Interviewer: What is the target?

Designer: It is a DUF6415 family natural product biosynthesis protein from Streptomyces niveus, or possibly one domain of it. The site runs from a helical region rich in acidic residues to a largely hydrophobic, proline-rich stretch near the C-terminus.

Interviewer: The target's sequence is: MCTASETVALVLDEEGPVLDSDDVSDLTARLRGHVPELVPLADGVSPNFAALHAAVAEGRRLAEQEAPAGDVLRRDHLRRLATAVQKILNQLDGTPAVFLHPQSLPFPSAAEATA

The starting design, a minibinder of 89 residues, is: SEIEELERQIRETLRAHRRTKRAAMRVLARYERDFAAFKRNPGDEDLARATKESYAELWALLLRYQAILKELRRLNLALMRAERRARNA

Here is the predicted structure of the unmutated complex.
Amino acid sequence: MCTASETVALVLDEEGPVLDSDDVSDLTARLRGHVPELVPLADGVSPNFAALHAAVAEGRRLAEQEAPAGDVLRRDHLRRLATAVQKILNQLDGTPAVFLHPQSLPFPSAAEATA
Amino acid sequence: SEIEELERQIRETLRAHRRTKRAAMRVLARYERDFAAFKRNPGDEDLARATKESYAELWALLLRYQAILKELRRLNLALMRAERRARNA
């Protein structure tokens, strides 16, 4: 069984495999199923409440929306839904951004060392 | 079967993901301590060396973490497609 994090990663991977229309339908259905599973977990973790609530509200809105007509709009809807779920997961998981973007890791330089 | 084999490979890859993430979190914390100490005493050659060493170790773990994520995405897509084929058979 594929977790919400795994589903989101498939959708948002810019270097990933090309998704056909059946993949788009399957992934949309999976994310629609993931959203209600995440709501109670989000309610339990609330020091950053406003950002989390906004992400949950957007995820629920997109999950309840009927599939748009046409391939371009369906893919845009899927990407928006995955983005909303990713924002929820980021509030729950806390994985440092450098894990996704290692190039952002600061490197001490001779210029910094010599002030 | 194809599905059972993919599920096995995903479980193995998820274990590698968890191990690599834990190691990367540990080394990140060490790198942050080393770099903070270096910034307080930038002329200290031992602190500079420690920071470069923890940076290099962290960089290698983050690249491995990224590779594991790419493999997991490949396997999950393959599994999704295999399950769809089985439903449609």
């Amino acid at each position: 069984m594929c977790t919400a994090s795994e589903t989101v990663a498939l959708v948002l991977d810019e270097e990933g495999p090309v998704l056909d229309s059946d993949d788009v339908s399957d992934l949309t259905a999976r994310l629609r199923g993931h959203v209600p599973e995440l709501v109670p977990l989000a309610d339990g973790v609330s020091p950053n409440f406003a950002a989390l609530h906004a992400a949950v509200a957007e995820g629920r809105r997109l999950a309840e929306q009927e599939a748009p007509a046409g391939d371009v709009l369906r893919r845009d809807h899927l990407r928006r839904l995955a983005t909303a779920v990713q924002k929820i997961l980021n509030q729950l998981d806390g994985t440092p951004a450098v894990f996704l973007h290692p190039q952002s890791l600061p490197f001490p330089s001779a210029a910094e060392a010599t002030a | 079967s194809e599905i059972e084999e993919l599920e096995r490979q995903i479980r193995e890859t998820l274990r590698a993901h968890r191990r690599t993430k834990r190691a990367a979190m540990r080394v990140l914390a060490r790198y942050e301590r080393d770099f903070a100490a270096f910034k307080r005493n930038p002329g200290d050659e031992d602190l500079a060396r420690a920071t470069k060493e923890s940076y290099a170790e962290l960089w290698a773990l983050l690249l491995r973490y990224q590779a594991i994520l790419k493999e997991l995405r490949r396997l999950n897509l393959a599994l999704m497609r295999a399950e769809r084929r089985a439903r449609n058979a």

What kind of evidence do we have?

Designer: Every structure and change in binding here is a computed prediction, not an experimental observation.

Interviewer: The first trial edits the binder with p.Arg73Tyr. What happens?

Designer: It is predicted to bind far worse. Arg73, on the binder's second helix, lies against target Ala9 and forms a salt bridge with target Asp13. Tyrosine keeps the Ala9 contact but has no positive charge to offer Asp13, which probably explains much of the loss.

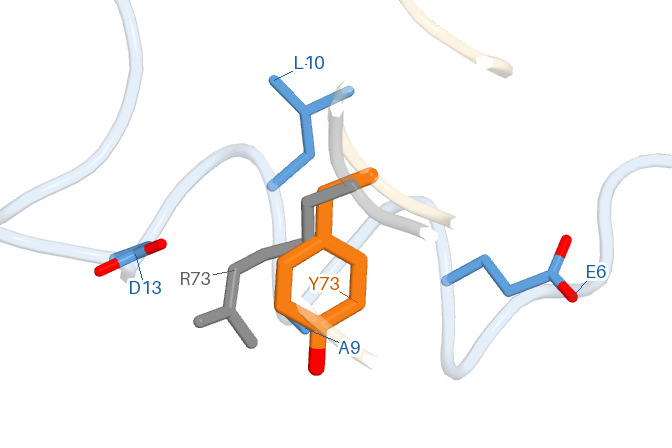
The p.Arg73Tyr edit, with the old side chain gray, the new one orange, and target Glu6, Ala9, Leu10 and Asp13 blue. Only one of the repeated predictions is pictured each time, with dashes for its possible hydrogen bonds; the text counts only contacts that most of the models share.

Interviewer: What about p.Phe38Leu?

Designer: Predicted binding is about the same, so the starting design stays. This first-helix position trades target Pro108 for Ala111, and binder Lys21 loses its salt bridge to target Asp93, with no evident net cost.

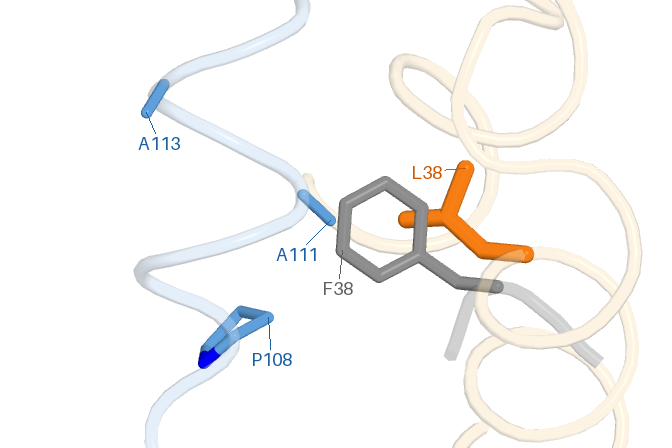
The p.Phe38Leu edit beside target Pro108, Ala111 and Ala113.

Interviewer: And p.Phe35Tyr, a turn away?

Designer: That is also predicted to bind about as well, and is not kept. The ring stays on target Pro108 and leaves Pro106, while its new hydroxyl hydrogen-bonds to target Glu112, apparently an even exchange.

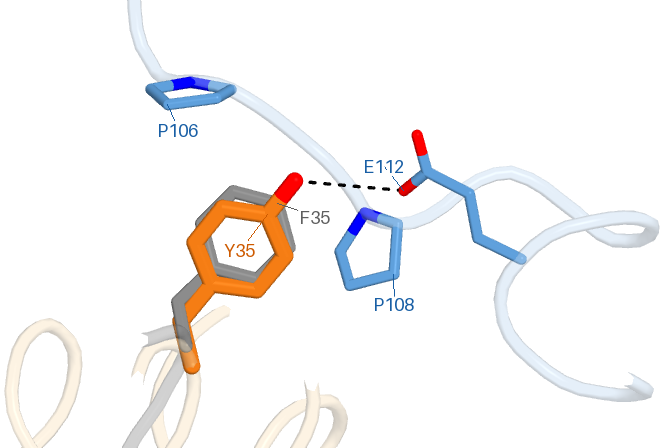
The p.Phe35Tyr edit with target Pro106, Pro108 and Glu112.

Interviewer: How does p.Leu62Phe/p.Arg73Phe/p.Arg87Lys fare?

Designer: It is predicted to bind far worse. Originally, binder Leu62 nestles against target Val98, Phe99 and Pro102, while binder Arg73 and Arg87 pair with target Asp13 and Asp26. The variant cannot be placed reliably on the target, so its contacts are unknown and no single edit can be blamed.

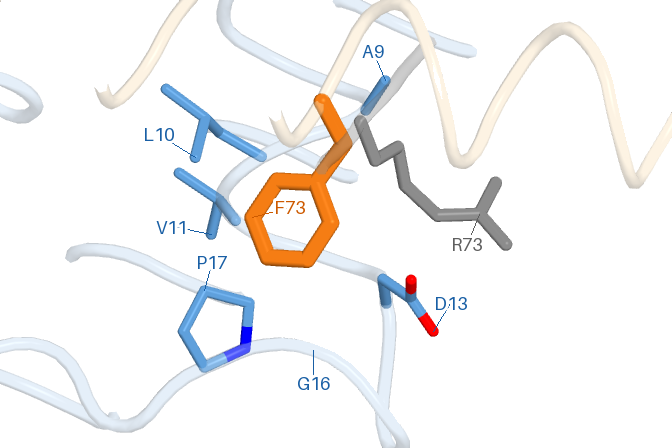
The p.Arg73Phe edit near target Ala9, Leu10, Asp13 and Pro17.

Interviewer: What does p.Leu69Ala do?

Designer: This design is predicted to bind better, and becomes the best design so far. Leu69, on the binder's second helix, only grazes target Leu100, and alanine makes no lasting contact. The contacts don't explain the gain.

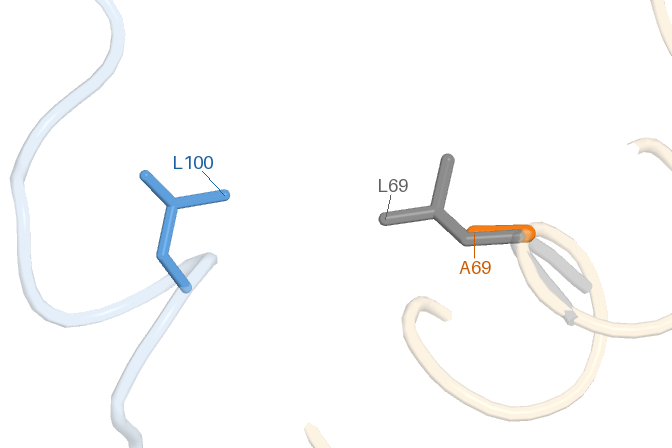
The p.Leu69Ala edit next to target Leu100.

Interviewer: With Ala69 carried forward, what about p.Leu14Met/p.Leu28Arg/p.Glu83Ile?

Designer: The prediction is worse binding. Binder position 28 gives up hydrophobic contact with target Pro96, and the arginine instead meets target Phe99 and hydrogen-bonds to its backbone. Binder Lys21 and Ala24 lose their hold on Phe99. Isoleucine at 83 drops the salt bridge to target Arg30, while position 14 still only skims target Glu6. Either the rearrangement or the lost charge pair could be responsible.

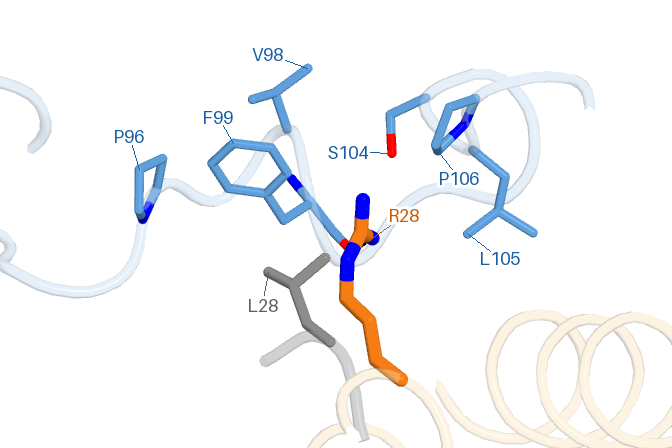
The p.Leu28Arg edit among target Pro96, Val98, Phe99 and Leu105.

Interviewer: And p.Leu14Ala/p.Tyr55Leu/p.Met80Phe?

Designer: That combination is predicted to bind worse. Binder Tyr55 spans target Leu105, Phe107 and Pro108, whereas leucine reaches only Leu105. At binder position 80, phenylalanine keeps target Leu27 and Arg30 but shifts from Asp23 and Asp26 to Cys2 and Leu10. Position 14 remains marginal. A rigid ring may fit less well than flexible methionine, though this trial cannot separate the edits.

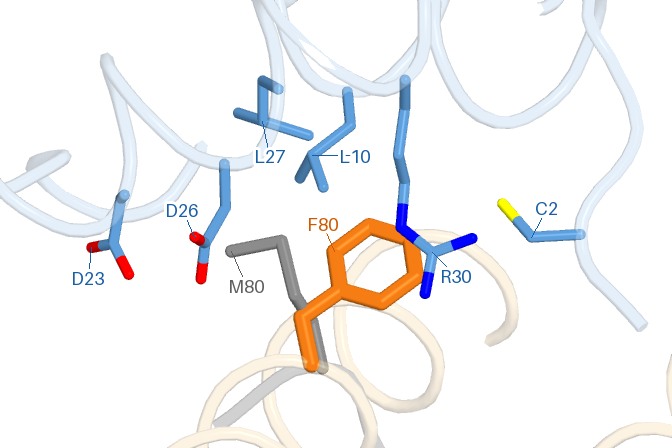
The p.Met80Phe edit with target Cys2, Leu10, Asp23, Asp26, Leu27 and Arg30.

Interviewer: What comes of p.Lys21Arg/p.Leu28Ala/p.Leu77Ile?

Designer: Binding is predicted to be worse. Arginine at 21 preserves lysine's salt bridge to target Asp93 and hydrogen bond to Thr95. But alanine at 28 falls short of target Pro96, and isoleucine at 77 holds target Pro17 while losing Leu19. Thinner hydrophobic packing is a plausible cause.

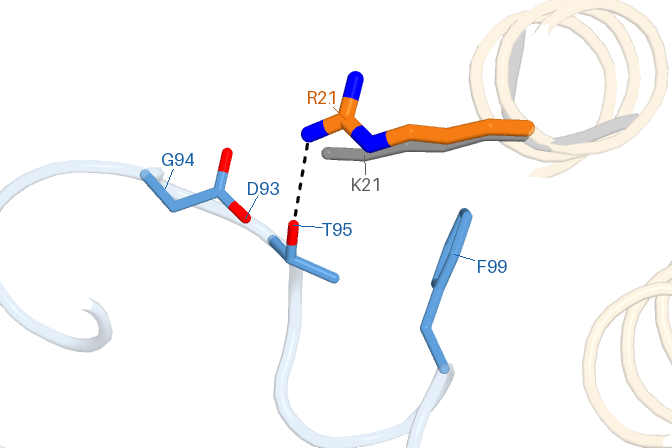
The p.Lys21Arg edit facing target Asp93, Gly94, Thr95 and Phe99.

Interviewer: How about p.Lys52Gly/p.Tyr55Gln/p.Glu83Asp?

Designer: It is predicted to bind much like the best design so far, which stays. Glutamine at 55 replaces aromatic packing with a hydrogen bond to the backbone of target Phe107. Glycine at 52 loses a faint contact with target Glu112, and the shorter aspartate at 83 misses target Arg30. So neither that ring nor that salt bridge appears indispensable.

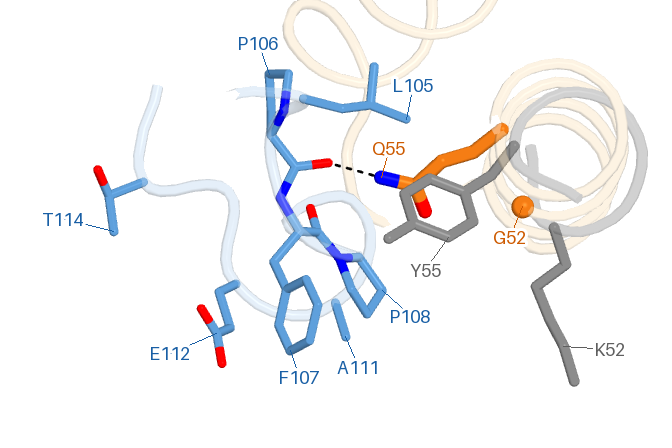
The p.Lys52Gly/p.Tyr55Gln edits near target Leu105, Phe107, Pro108 and Glu112.

Interviewer: What does p.Phe35Tyr do now that the binder has Ala69?

Designer: Predicted binding is again essentially unchanged, and the edit is set aside. Here phenylalanine touches only target Pro108, and tyrosine adds Pro106 without a clear benefit.

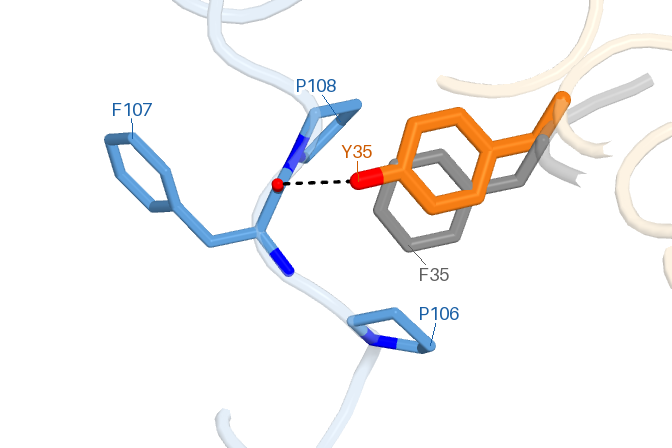
The p.Phe35Tyr edit alongside target Pro106, Phe107 and Pro108.

Interviewer: And p.Phe35Glu/p.Gln66Arg/p.Leu77Thr?

Designer: This variant is predicted to bind far worse. Binder Gln66 hydrogen-bonds to the backbone of target Leu100 and rests on Pro102, while arginine there makes only glancing contacts. The smaller, polar threonine at 77 loses target Leu19. Glutamate at 35 gains hydrogen bonds to target Ser109, which apparently cannot compensate.

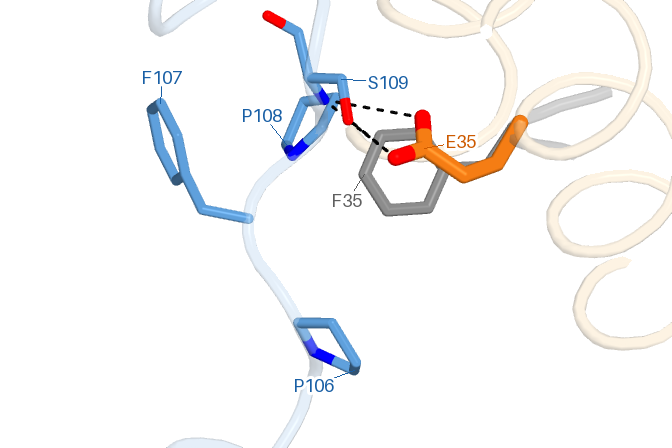
The p.Phe35Glu edit with target Pro106, Phe107, Pro108 and Ser109.

Interviewer: What happens with p.Trp59Met?

Designer: It is predicted to bind about equally well, so tryptophan stays. On the binder's second helix, methionine keeps target Pro102 and exchanges Gln103 for Leu105. A flexible hydrophobic chain seems able to stand in for the large ring.

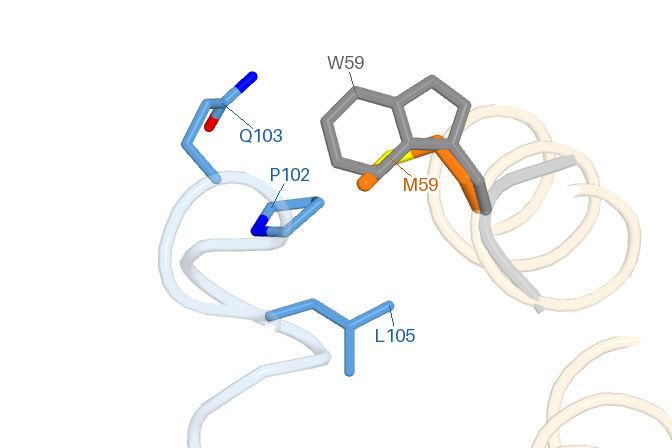
The p.Trp59Met edit beside target Pro102, Gln103 and Leu105.

Interviewer: What of p.Leu14Asn/p.Arg73Met/p.Met80Lys?

Designer: Far worse binding is predicted. No reliable bound arrangement emerges, so I can reason only from the old contacts. Binder Leu14 hardly engages the target, but methionine at 73 removes the charge facing target Asp13, and lysine at 80 puts a charge where methionine lay against target Leu27 and Arg30. Every replacement of Arg73 so far fares badly, making it a likely contributor.

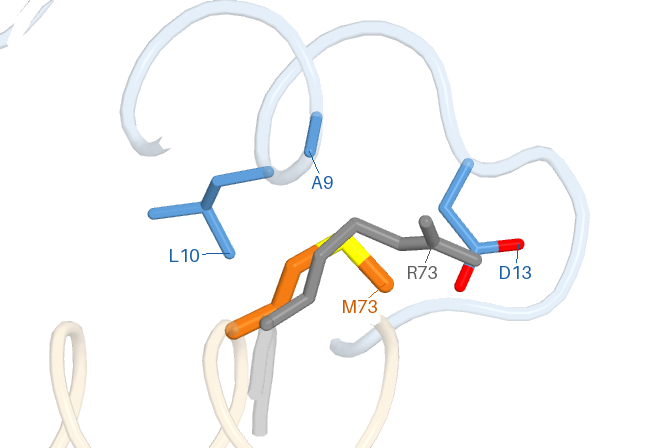
The p.Arg73Met edit with target Ala9, Leu10 and Asp13.

Interviewer: How does p.Leu62Ser/p.Tyr65Lys/p.Leu72Ile compare?

Designer: It is predicted to bind worse. Serine at 62 keeps target Pro102 but loses Val98 and Phe99, and lysine at 65 gives up tyrosine's contact with Phe99. Isoleucine at 72 comes away from target Glu6. Polar side chains probably cover the hydrophobic Phe99 patch poorly, although no edit is isolated.

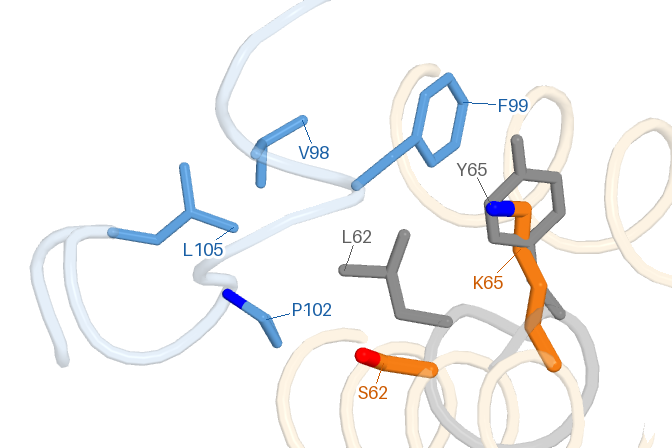
The p.Leu62Ser/p.Tyr65Lys edits near target Val98, Phe99, Pro102 and Leu105.

Interviewer: And p.Lys52Gln?

Designer: There is no real change in predicted binding, and it is not adopted. At this peripheral position on the binder's second helix, lysine just brushes target Glu112 and glutamine just brushes target Pro108.

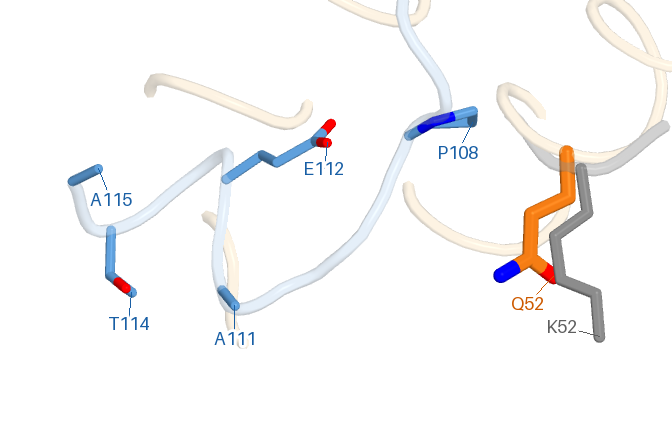
The p.Lys52Gln edit near target Pro108, Ala111 and Glu112.

Interviewer: What about p.Leu14Arg/p.Phe35Tyr/p.Lys52Gln?

Designer: Together they are predicted to bind better, and all are carried into the best design so far. Where leucine scarcely reached target Glu6, Arg14 on the binder's first helix forms a salt bridge with it. Binder Tyr35 covers target Pro106 as well as Pro108, and Gln52 stays peripheral. Binder Asn76 also gains a hydrogen bond to Glu6, and binder Leu77 reaches target Leu10. The other edits were each neutral alone, which points toward Arg14, but it is not tried alone and the effect may be joint.

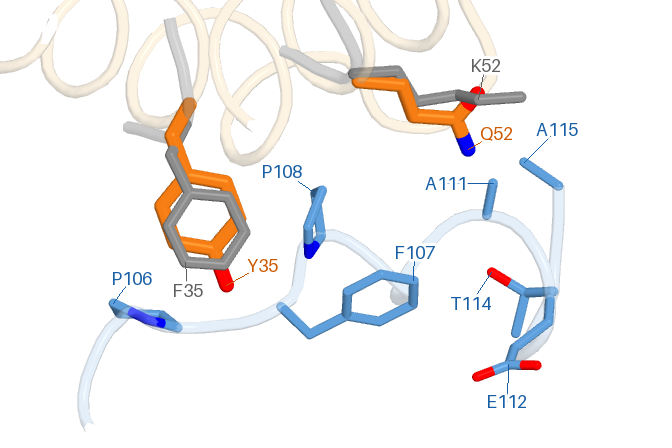
The p.Phe35Tyr/p.Lys52Gln edits with target Pro106, Phe107, Pro108 and Glu112.

Interviewer: On that design, what does p.Met25Leu/p.Ala60Ile/p.Asn88Arg do?

Designer: The result is predicted to bind about the same, and is not kept. Leucine at 25 sits on target Pro96 and Phe99 as methionine did, and position 60 stays off the interface. Arginine at 88 adds a salt bridge to target Asp22, perhaps too exposed at the binder's tip to matter.

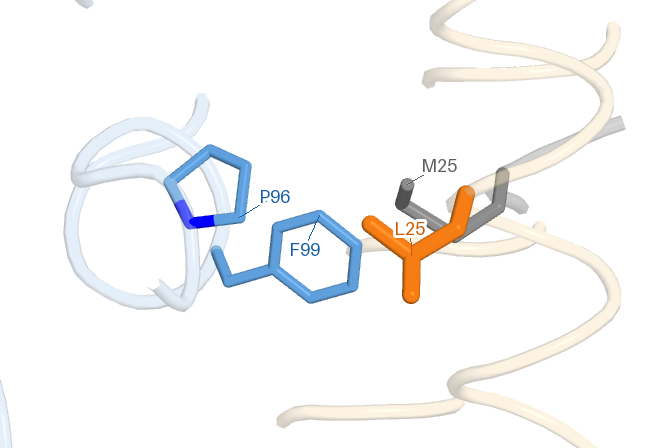
The p.Met25Leu edit beside target Pro96 and Phe99.

Interviewer: And p.Phe38Leu/p.Leu62Met/p.Arg81Leu?

Designer: That one is predicted to bind worse. Binder position 38 remains at the fringe, and methionine at 62 keeps leucine's partners. Leucine at 81, however, loses arginine's salt bridge to target Asp23 and hydrogen bond to the Val18 backbone, while binder Leu77 loses target Leu10 and Leu19. Those losses are the likeliest cause, though the edits come together.

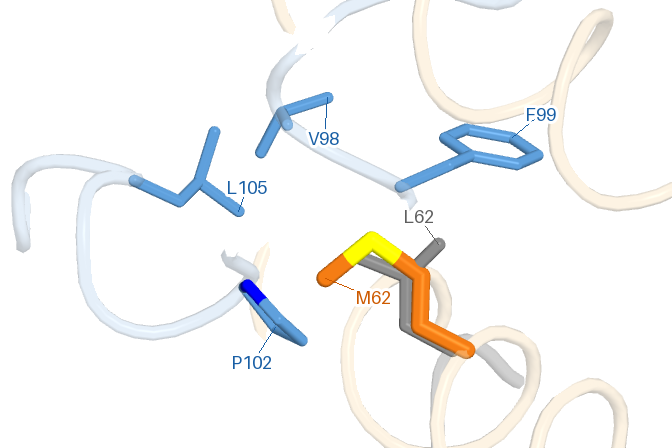
The p.Leu62Met edit with target Val98, Phe99, Pro102 and Leu105.

Interviewer: Which design is best overall?

Designer: The one carrying p.Leu14Arg/p.Phe35Tyr/p.Lys52Gln/p.Leu69Ala, which is predicted to bind far better than the start, with a confidently modelled interface.

Its sequence is: SEIEELERQIRETRRAHRRTKRAAMRVLARYERDYAAFKRNPGDEDLARATQESYAELWALLLRYQAIAKELRRLNLALMRAERRARNA

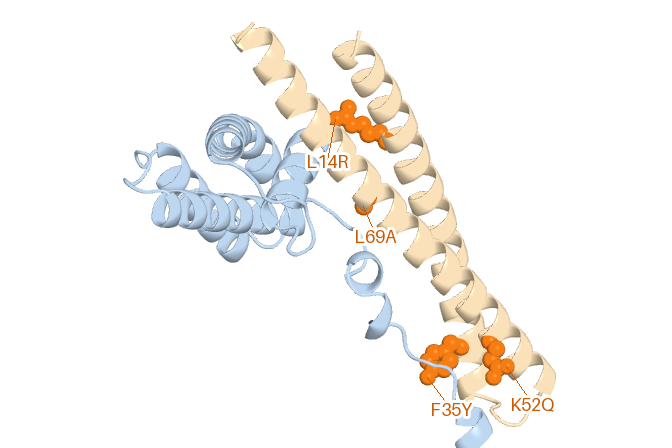
The whole final complex, with the target pale blue, the binder pale orange and the side chains that differ from the start as orange spheres.

Interviewer: So what does this target want from a binder?

Designer: The predictions favor positive side chains facing its acidic residues. The clearest case is binder Arg73 against target Asp13. Combined edits also support Arg14 against target Glu6 and Arg81 against target Asp23. Among these charges, binder Leu77 and Met80 supply packing against the target's leucines.

Around target Pro96 and Phe99, they favor hydrophobic cover from binder Leu28, Leu62, Tyr65 and methionine or leucine at 25, with Gln66 bonding to the target's backbone nearby. At binder position 69, small alanine is preferred to leucine. Positions 35, 38, 52 and 59 tolerate the single substitutions tried.

They argue against removing the charge at 73 and, less certainly, against doing so at 81, replacing Gln66 or Met80, or making the hydrophobic contacts small or polar. An extra hydrogen bond or salt bridge at the rim does not necessarily improve predicted binding.